The target is an S1 motif domain-containing protein from Ochrophyta.

Target sequence: MASTQLACPGDRLGRASEFTSGPGTYTRGPHIFASLVGPVLQQEGAEGGLPVITVRGGRNAQDQVIEVGDVVMARVTRVRALLASVEILCAGETVLREAYNGIIKKEDVRATEVDRVDMGQSFRPGDIVRARVSSLGDARQYYLTTAAPDLGVRWAKSDASGAIMVPVSWQEMQCPVTGVREPRKCARPDAS

Starting minibinder sequence: QSMFELFEEFIDLMQKIIKNGGADEEEFKKMMKIFEKLLEKASPKFKEELISIMMDFMKAFFRQ

Predicted starting complex, target first:
Amino acid sequence: MASTQLACPGDRLGRASEFTSGPGTYTRGPHIFASLVGPVLQQEGAEGGLPVITVRGGRNAQDQVIEVGDVVMARVTRVRALLASVEILCAGETVLREAYNGIIKKEDVRATEVDRVDMGQSFRPGDIVRARVSSLGDARQYYLTTAAPDLGVRWAKSDASGAIMVPVSWQEMQCPVTGVREPRKCARPDAS
Amino acid sequence: QSMFELFEEFIDLMQKIIKNGGADEEEFKKMMKIFEKLLEKASPKFKEELISIMMDFMKAFFRQ
């Protein structure tokens, strides 16, 4: 029932008392129904929790290498006033054969004072960032967040010296050669 | 061990070495072993980035 079957929207997949509703499903009353056409997948739930039942939709099911909630490592390609564009390098076990694009919106850079975020002080082209997928976009385009202490820049070169910097706080990295500090939204050094 | 976990370990080790101003023989061997594992499985695009990261790291050790 849970694995290897195909579903259509409206198909009854199981009971809400036996499964947690995952992507491609919805709960109505005591039952879980499919909201998409595609294969039904059952995934192990949290320790001691109910298994998660999902339906992998059409294009997302075929190319669903990266899902909402996944943590990725990405390279910043462009920084604009309201967003940063990134290219996703790796996500879990999956080998990414094509370019997967991400966007970090200004409001997704940090959890607090989002209207005061300066994108140019958060990310620079060439930085490697640890980010979480917050929502799906068009095919192979993802919205990402760094609004958590363990998310943010992991690898960056100094704009001044070109040397590899070391994070010294959540908002600064320091060049070990020159001692100069440059702003970045950093992943917390002890979080990883 | 996933590509993500290997890459995180790679970054962590390189950052540690840079912060400490050097690496002992065991740390360097470990870093190179992780790099080789990453190159084995990485996509062409990721491979380019990995090589770039390693080149930048090596410049920090062997100034020209």
């Amino acid at each position: 029932m849970a694995s290897t079957q195909l579903a259509c929207p409206g198909d009854r997949l199981g009971r809400a008392s036996e499964f947690t509703s995952g992507p491609g499903t919805y709960t109505r009353g005591p039952h879980i129904f499919a909201s998409l056409v595609g294969p039904v997948l059952q995934q192990e739930g949290a320790e001691g929790g109910l298994p998660v039942i999902t339906v992998r939709g059409g294009r997302n099911a075929q190319d669903q290498v990266i899902e909402v909630g996944d943590v990725v490592m990405a390279r910043v390609t462009r920084v604009r006033a309201l967003l940063a564009s990134v290219e996703i390098l790796c996500a879990g076990e999956t080998v990414l054969r094509e370019a997967y694009n991400g966007i970090i919106k200004k409001e997704d850079v940090r959890a607090t004072e989002v209207d005061r975020v300066d994108m140019g002080q958060s990310f620079r082209p060439g930085d490697i960032v640890r980010a979480r997928v917050s929502s799906l976009g068009d095919a192979r385009q993802y919205y990402l967040t760094t609004a958590a202490p363990d998310l943010g820049v992991r690898w960056a070169k100094s704009d001044a010296s070109g040397a590899i910097m070391v994070p010294v706080s959540w908002q600064e990295m320091q060049c070990p050669v020159t001692g100069v500090r440059e702003p970045r939204k950093c992943a917390r050094p002890d979080a990883s | 061990q996933s590509m993500f976990e290997l890459f995180e370990e790679f970054i962590d080790l390189m950052q540690k070495i840079i912060k400490n101003g050097g690496a002992d023989e065991e740390e360097f061997k470990k870093m190179m072993k992780i790099f080789e594992k990453l190159l084995e499985k990485a996509s062409p695009k990721f491979k380019e980035e990995l090589i770039s990261i390693m080149m930048d790291f090596m410049k920090a050790f062997f100034r020209q």

All structures and binding outcomes described here come from computation, and none has been measured.

## Variant 1: positions 8, 46 and 56

Substituting the binder's Glu8 to Arg, Phe46 to Asn and Asp56 to Ile is predicted to weaken binding greatly relative to the template, the leading design at each step and here the starting one. In the template, Glu8 forms salt bridges with target Arg130 and Arg154, Phe46 rests against target Leu89 and Cys90, and Asp56 pairs with target Lys157. The variant cannot be placed reliably, so its contacts are unknown. Charge repulsion, lost hydrophobic contact and a broken ion pair could all contribute.

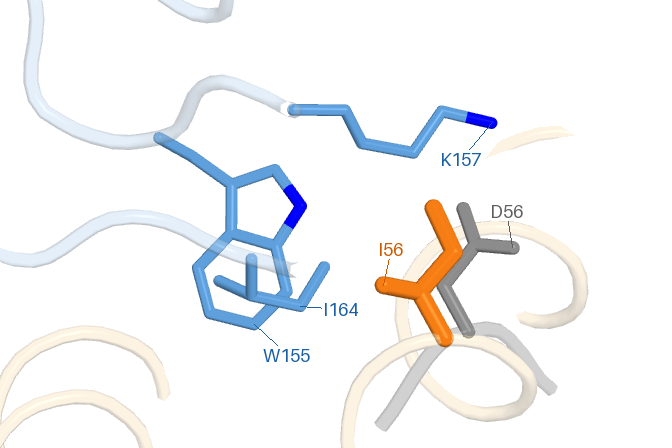
Asp56 to Ile, overlaid on the template's pose near target Trp155, Lys157 and Ile164, with the old side chain gray, the new one orange and target residues blue. Dashes in these pictures mark polar contacts in a single prediction; the discussion ignores those that don't recur across predictions.

## Variant 2: positions 2, 4 and 7

With Ser2 to Asn, Phe4 to Trp and Phe7 to Ile, the binder ranks far lower. Asn2 adds a hydrogen bond to target Glu93. Trp4 keeps the old ring's neighbours but loses the backbone hydrogen bond to target Gly92. Ile7 still meets target Met73 and Cys90 but falls short of Leu89 and Ile128, which may leave this hydrophobic patch underfilled.

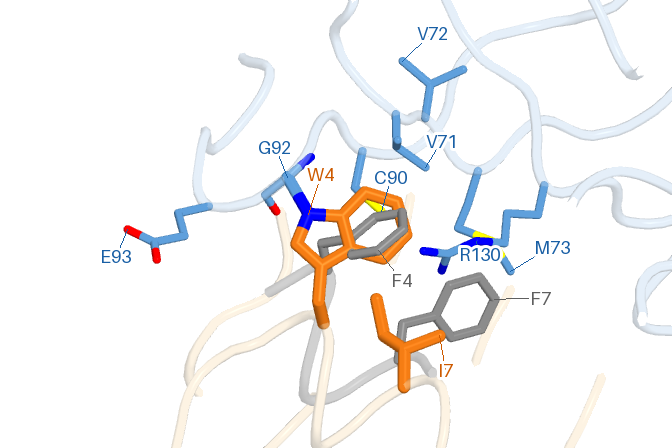
Phe4 to Trp and Phe7 to Ile, with target residues including Met73, Cys90 and Gly92.

## Variant 3: positions 3 and 8

Met3 to Trp together with Glu8 to Ser is expected to give a much weaker binder. Trp3 reaches target Val95, whereas methionine only skirted the interface. Ser8, short and neutral, gives up the salt bridges to target Arg130 and Arg154. That is a plausible cause, although the binder's Phe7 and Phe46 also lose some hydrophobic contact.

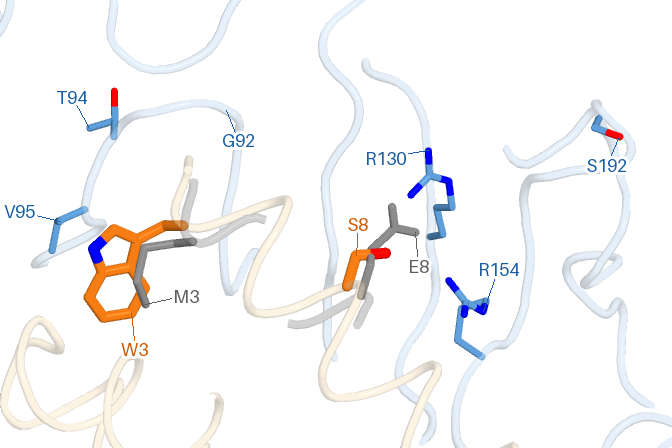
Glu8 to Ser and Met3 to Trp, with target residues including Val95, Arg130 and Arg154.

## Variant 4: positions 11, 19 and 46

Ile11 to Val, Lys19 to Arg and Phe46 to Tyr are predicted to diminish binding sharply. The smaller Val11 keeps target Arg154 but loses Trp155. Tyr46 holds target Leu89 and loses Cys90, perhaps because its hydroxyl fits this nonpolar site poorly. A new hydrogen bond from Arg19 to the backbone of target Pro167 does not appear to compensate.

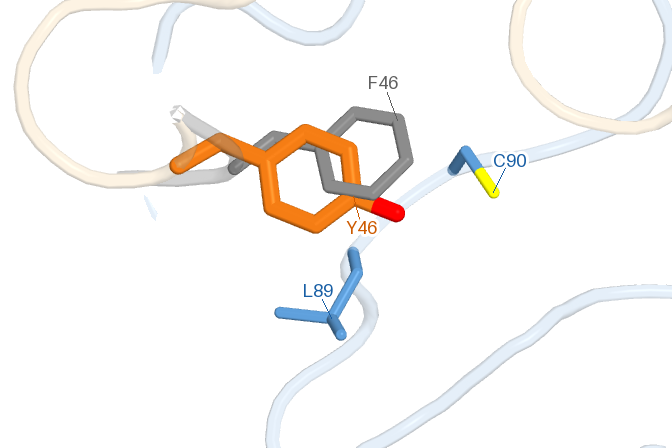
Phe46 to Tyr beside target Leu89 and Cys90.

## Variant 5: positions 8, 15 and 45

The variant carrying Glu8 to Gln, Gln15 to Phe and Lys45 to Leu ranks lower. Each substitution removes a polar interaction. Gln8 has glutamate's length without its charge and hardly engages target Arg130 and Arg154. Phe15 meets target Pro167 but cannot make glutamine's hydrogen bonds to the backbone of Arg154 and Met165. Leu45 trades a salt bridge with target Glu87 for simple contact with Glu87 and Leu89.

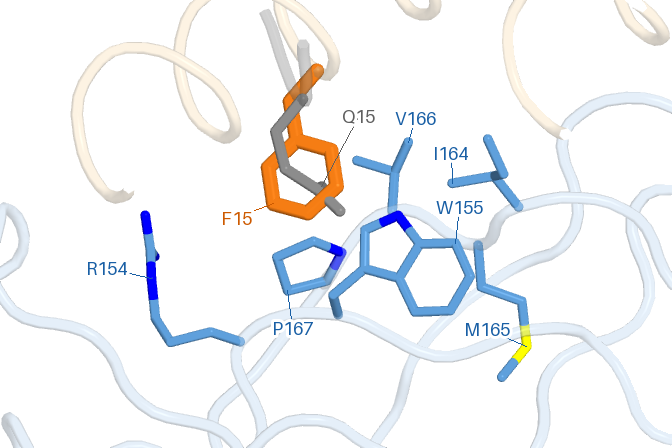
Gln15 to Phe, with target residues including Arg154, Met165 and Pro167.

## Variant 6: positions 3 and 49

Met3 to Ile and Glu49 to Val are predicted to strengthen binding. Ile3 stays peripheral, near target Cys90. Val49, on the binder's third helix, keeps contact with target Arg75 and Leu89 but gives up Ile128 and the salt bridge to Arg75. A nonpolar side chain may suit the space beside Leu89 better than a partly buried carboxylate, though neither substitution is tested alone. Both are carried forward into the new template.

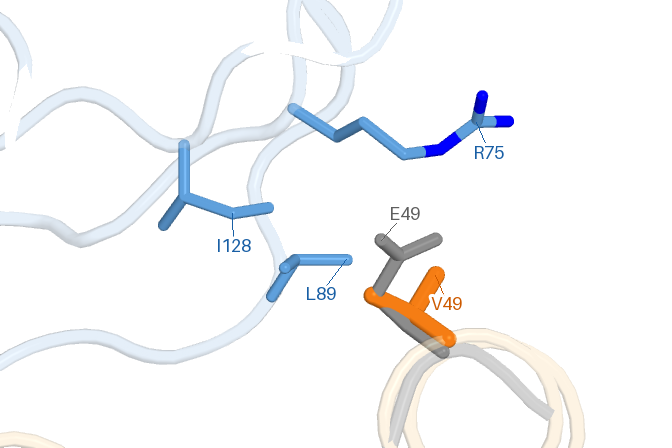
Glu49 to Val beside target Arg75, Leu89 and Ile128.

## Variant 7: positions 4, 7 and 11

Phe4 to Tyr, Phe7 to Met and Ile11 to Phe leave the ranking about the same. Tyr4 keeps most of phenylalanine's contacts and hydrogen bonds to target Arg130. Met7 retains only target Met73, but Phe11, a helical turn away, extends beyond target Arg154 to Met73, Ile128 and Trp155. The new ring may cover part of what position 7 vacates. The template is unchanged.

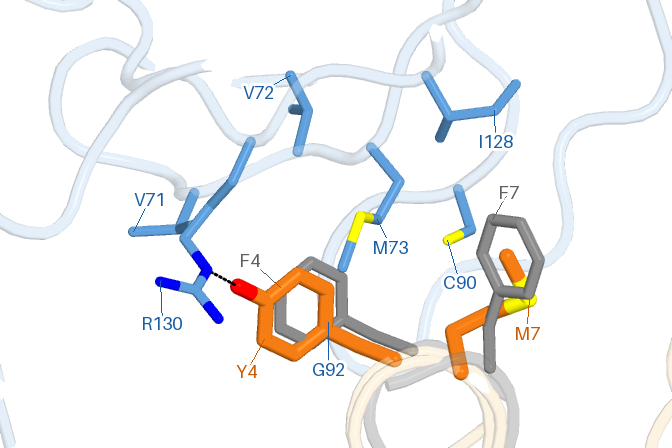
Phe4 to Tyr and Phe7 to Met, with target residues including Met73, Ile128 and Arg130.

## Variant 8: positions 3, 43 and 46

A weaker binder is expected from Ile3 to Thr, Ser43 to Gly and Phe46 to Trp. Positions 3 and 43 have little target contact before or after, and Trp46 meets target Leu89 and Cys90 as phenylalanine did. These contacts do not explain the drop, although the binder's Phe4 and Phe7 both lose target Cys90, possibly through crowding by the larger ring.

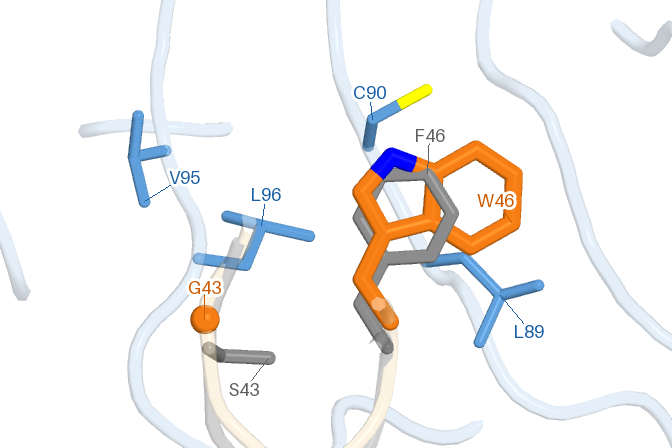
Phe46 to Trp and Ser43 to Gly near target Leu89, Cys90, Val95 and Leu96.

## Variant 9: positions 46 and 56

Predicted binding holds roughly steady with Phe46 to Leu and Asp56 to Tyr. Leu46 keeps target Leu89 and releases Cys90. Tyr56 replaces the salt bridge to target Lys157 with a hydrogen bond and adds contact with Trp155, while the binder's first helix loses contact with that tryptophan. The exchanges may balance out, and neither substitution is kept.

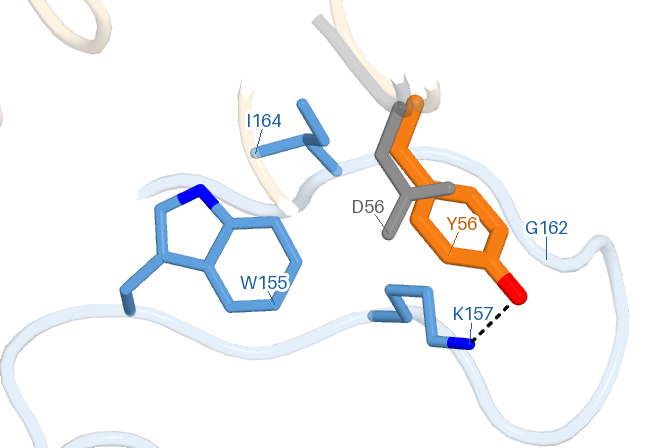
Asp56 to Tyr, with target residues including Trp155, Lys157 and Ile164.

## Variant 10: positions 8, 11 and 46

Combining Glu8 to Gln, Ile11 to Arg and Phe46 to Trp ranks far below the template. No dependable binding arrangement emerges, so only the old contacts can guide interpretation. Gln8 removes the charge that paired with target Arg130, Arg154 and Arg188, and Arg11 puts a positive charge where isoleucine lay against Arg154. Repulsion is plausible, but Trp46 may share responsibility.

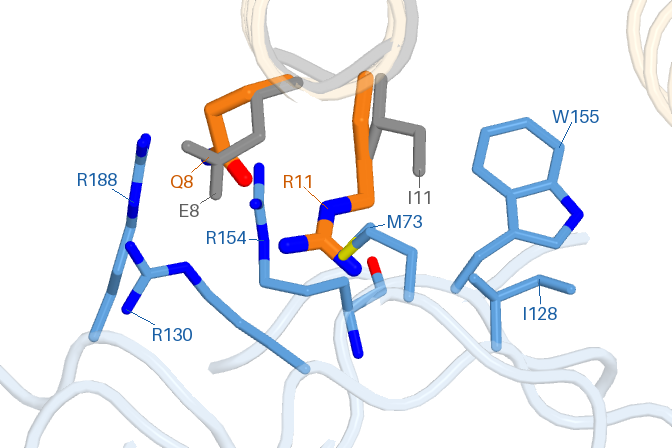
Ile11 to Arg and Glu8 to Gln, overlaid on the template's pose near target Arg130, Arg154 and Arg188.

## Variant 11: positions 11, 45 and 46

Ile11 to Leu, Lys45 to Arg and Phe46 to Leu make little difference to predicted binding. Leu11 adds target Met73 and Trp155 to its contact with Arg154. Arg45 forms a salt bridge with target Glu87, which lysine merely touches in this template, and Leu46 again loses target Cys90. These conservative substitutions seem tolerated together, but the template stands.

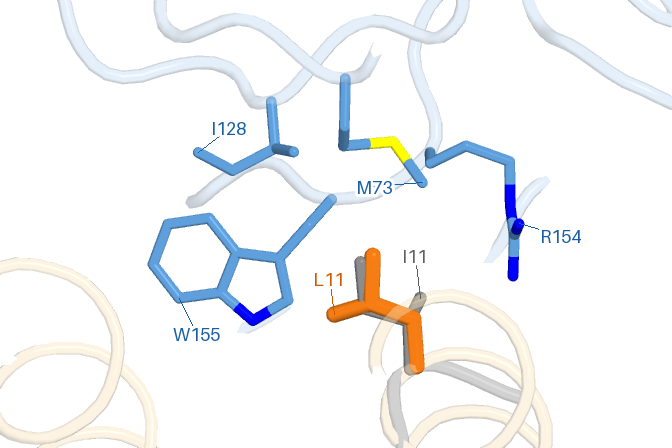
Ile11 to Leu beside target Met73, Ile128, Arg154 and Trp155.

## Variant 12: positions 4 and 12

With Phe4 to Leu and Asp12 to Ser, the design ranks level with the template, which is retained. Leu4 loses target Cys90 and Ala91 but still covers Val71, Val72, Met73 and Gly92, so a ring seems optional here. Ser12 hydrogen bonds to target Arg154 in place of aspartate's salt bridges to Arg154 and Arg188, suggesting that this charge is dispensable while Glu8 remains.

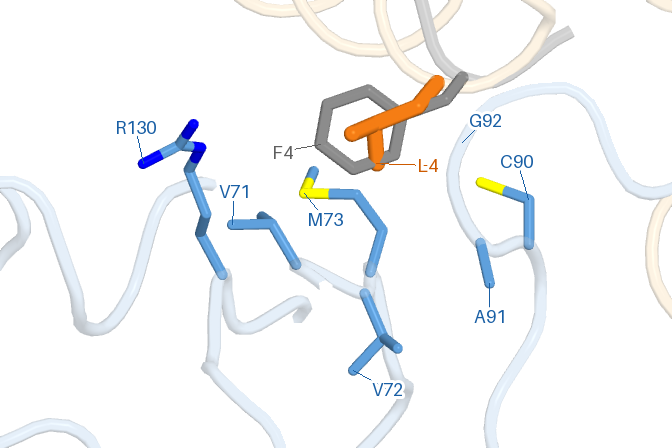
Phe4 to Leu, with target residues including Val71, Val72, Met73 and Gly92.

## Variant 13: positions 4, 7 and 18

Binding is predicted to weaken greatly with Phe4 to Met, Phe7 to Tyr and Ile18 to Leu. Met4 keeps most of the old contacts. Tyr7 loses target Leu89 and Cys90, perhaps because the patch accommodates a hydroxyl poorly. Leu18 retains target Ile164 and Val166 but loses Trp155, and the binder's Gln15 loses its hydrogen bond to the backbone of target Met165. The cost may be spread along the first helix.

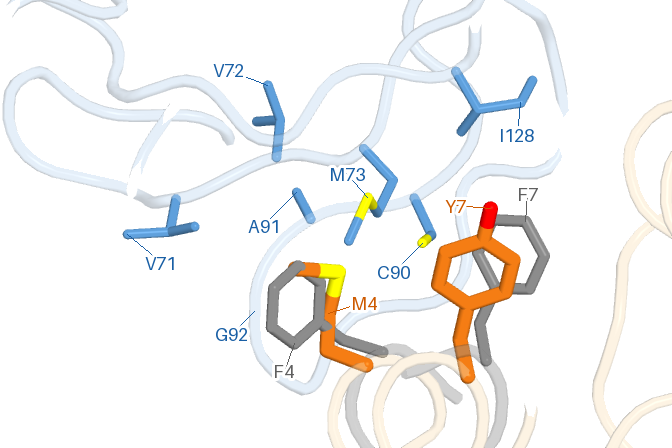
Phe4 to Met and Phe7 to Tyr, with target residues including Met73, Cys90 and Ile128.

## Variant 14: positions 7 and 60

Phe7 to Gln with Ala60 to Leu ranks lower. Gln7 brings a polar amide against target Met73 and Cys90 and no longer reaches Leu89 or Ile128. Leu60 finds target Pro176, where alanine only grazed Ile164. Poorer coverage of the hydrophobic patch is a likely explanation, though Leu60 could also contribute.

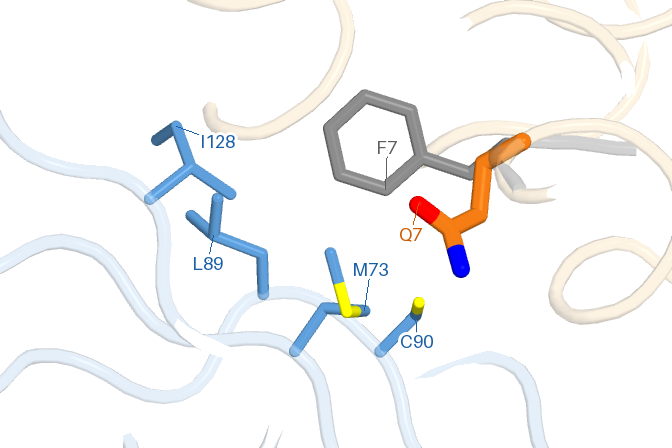
Phe7 to Gln beside target Met73, Leu89, Cys90 and Ile128.

## Variant 15: positions 45, 52 and 60

Lys45 to Arg, Ser52 to Glu and Ala60 to Thr are predicted to boost binding. Arg45 forms a salt bridge with target Glu87. Glu52 pairs with target Arg75, where serine had no persistent contact. Thr60 sits against target Ala163 and Ile164 and hydrogen bonds to the Ile164 backbone, while the binder's Arg63 gains a hydrogen bond to the backbone of target Ser161.

These third-helix gains appear to outweigh lost contact between the first helix and target Trp155. Arg45 brought no net gain in variant 11, which hints at the other substitutions without isolating either. All three enter the template.

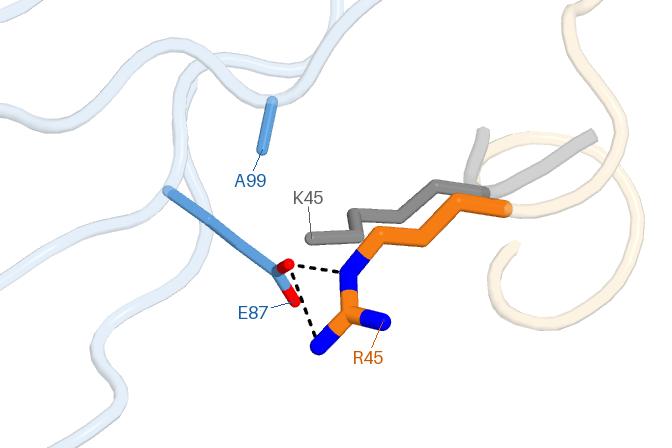
Lys45 to Arg beside target Glu87 and Ala99.

## Variant 16: positions 8, 12 and 63

Glu8 to Phe, Asp12 to Gln and Arg63 to Lys are expected to yield a weaker binder. Phe8 lies against target Arg130, Arg154 and Asp190 but cannot form salt bridges, and Gln12 gives up its own to Arg154. Lys63 loses the hydrogen bond to target Ser161 and most contact with Val177. Removing both acids from this basic patch probably matters, even though the first helix regains target Trp155.

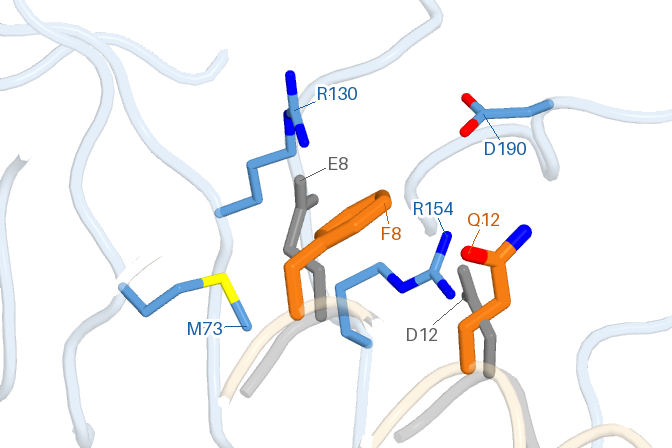
Glu8 to Phe and Asp12 to Gln near target Met73, Arg130, Arg154 and Asp190.

## Variant 17: positions 41 and 46

Lys41 to Arg and Phe46 to Leu leave predicted binding essentially unchanged, and neither is adopted. Position 41 only brushes target Val95 with either side chain. Leu46 once more keeps target Leu89 without Cys90, suggesting that a smaller nonpolar residue is sufficient.

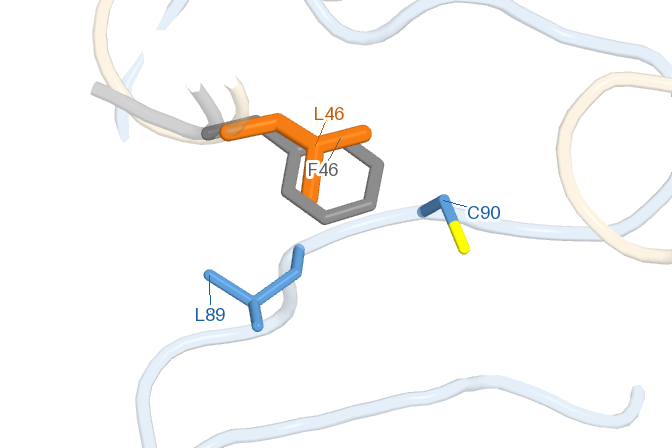
Phe46 to Leu beside target Leu89 and Cys90.

## The resulting design

The best design overall is variant 15, which ranks higher than the start and has a confidently modelled interface. It carries Met3 to Ile, Lys45 to Arg, Glu49 to Val, Ser52 to Glu and Ala60 to Thr.

Final sequence: QSIFELFEEFIDLMQKIIKNGGADEEEFKKMMKIFEKLLEKASPRFKEVLIEIMMDFMKTFFRQ

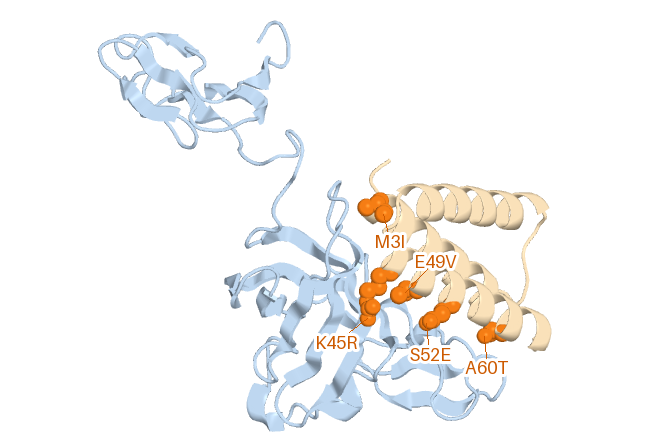
The final complex, with the target pale blue, the binder pale orange and side chains that differ from the start as orange spheres.

## What the target wants

Every variant combines substitutions, so individual preferences are inferences. The predictions favor nonpolar coverage of target Met73, Leu89, Cys90 and Ile128 and their surroundings. On the binder, that means Phe at 7; Phe, Tyr or Leu at 4; Ile, Leu or Phe at 11; Phe or Leu at 46; and Val at 49. Met at 7 is tolerated in a variant that also has Phe11. Ile18 and Ile53 add hydrophobic contact with target Val166 and Trp155, respectively.

Around this core, the predictions favor complementary charges and hydrogen bonds to the target backbone. Binder Glu8 faces target Arg130 and Arg154, and every variant replacing it ranks lower. Binder Arg45 pairs with target Glu87, and binder Glu52 with target Arg75. The binder's Gln15, Thr60 and Arg63 supply the backbone hydrogen bonds. Positions 12 and 56 can trade their salt bridges for hydrogen bonds, as Ser and Tyr respectively.

The predictions argue against removing the acid at binder position 8, placing Ile, Tyr or Gln at 7, using Val or Arg at 11, or putting Asn, Tyr or Trp at 46.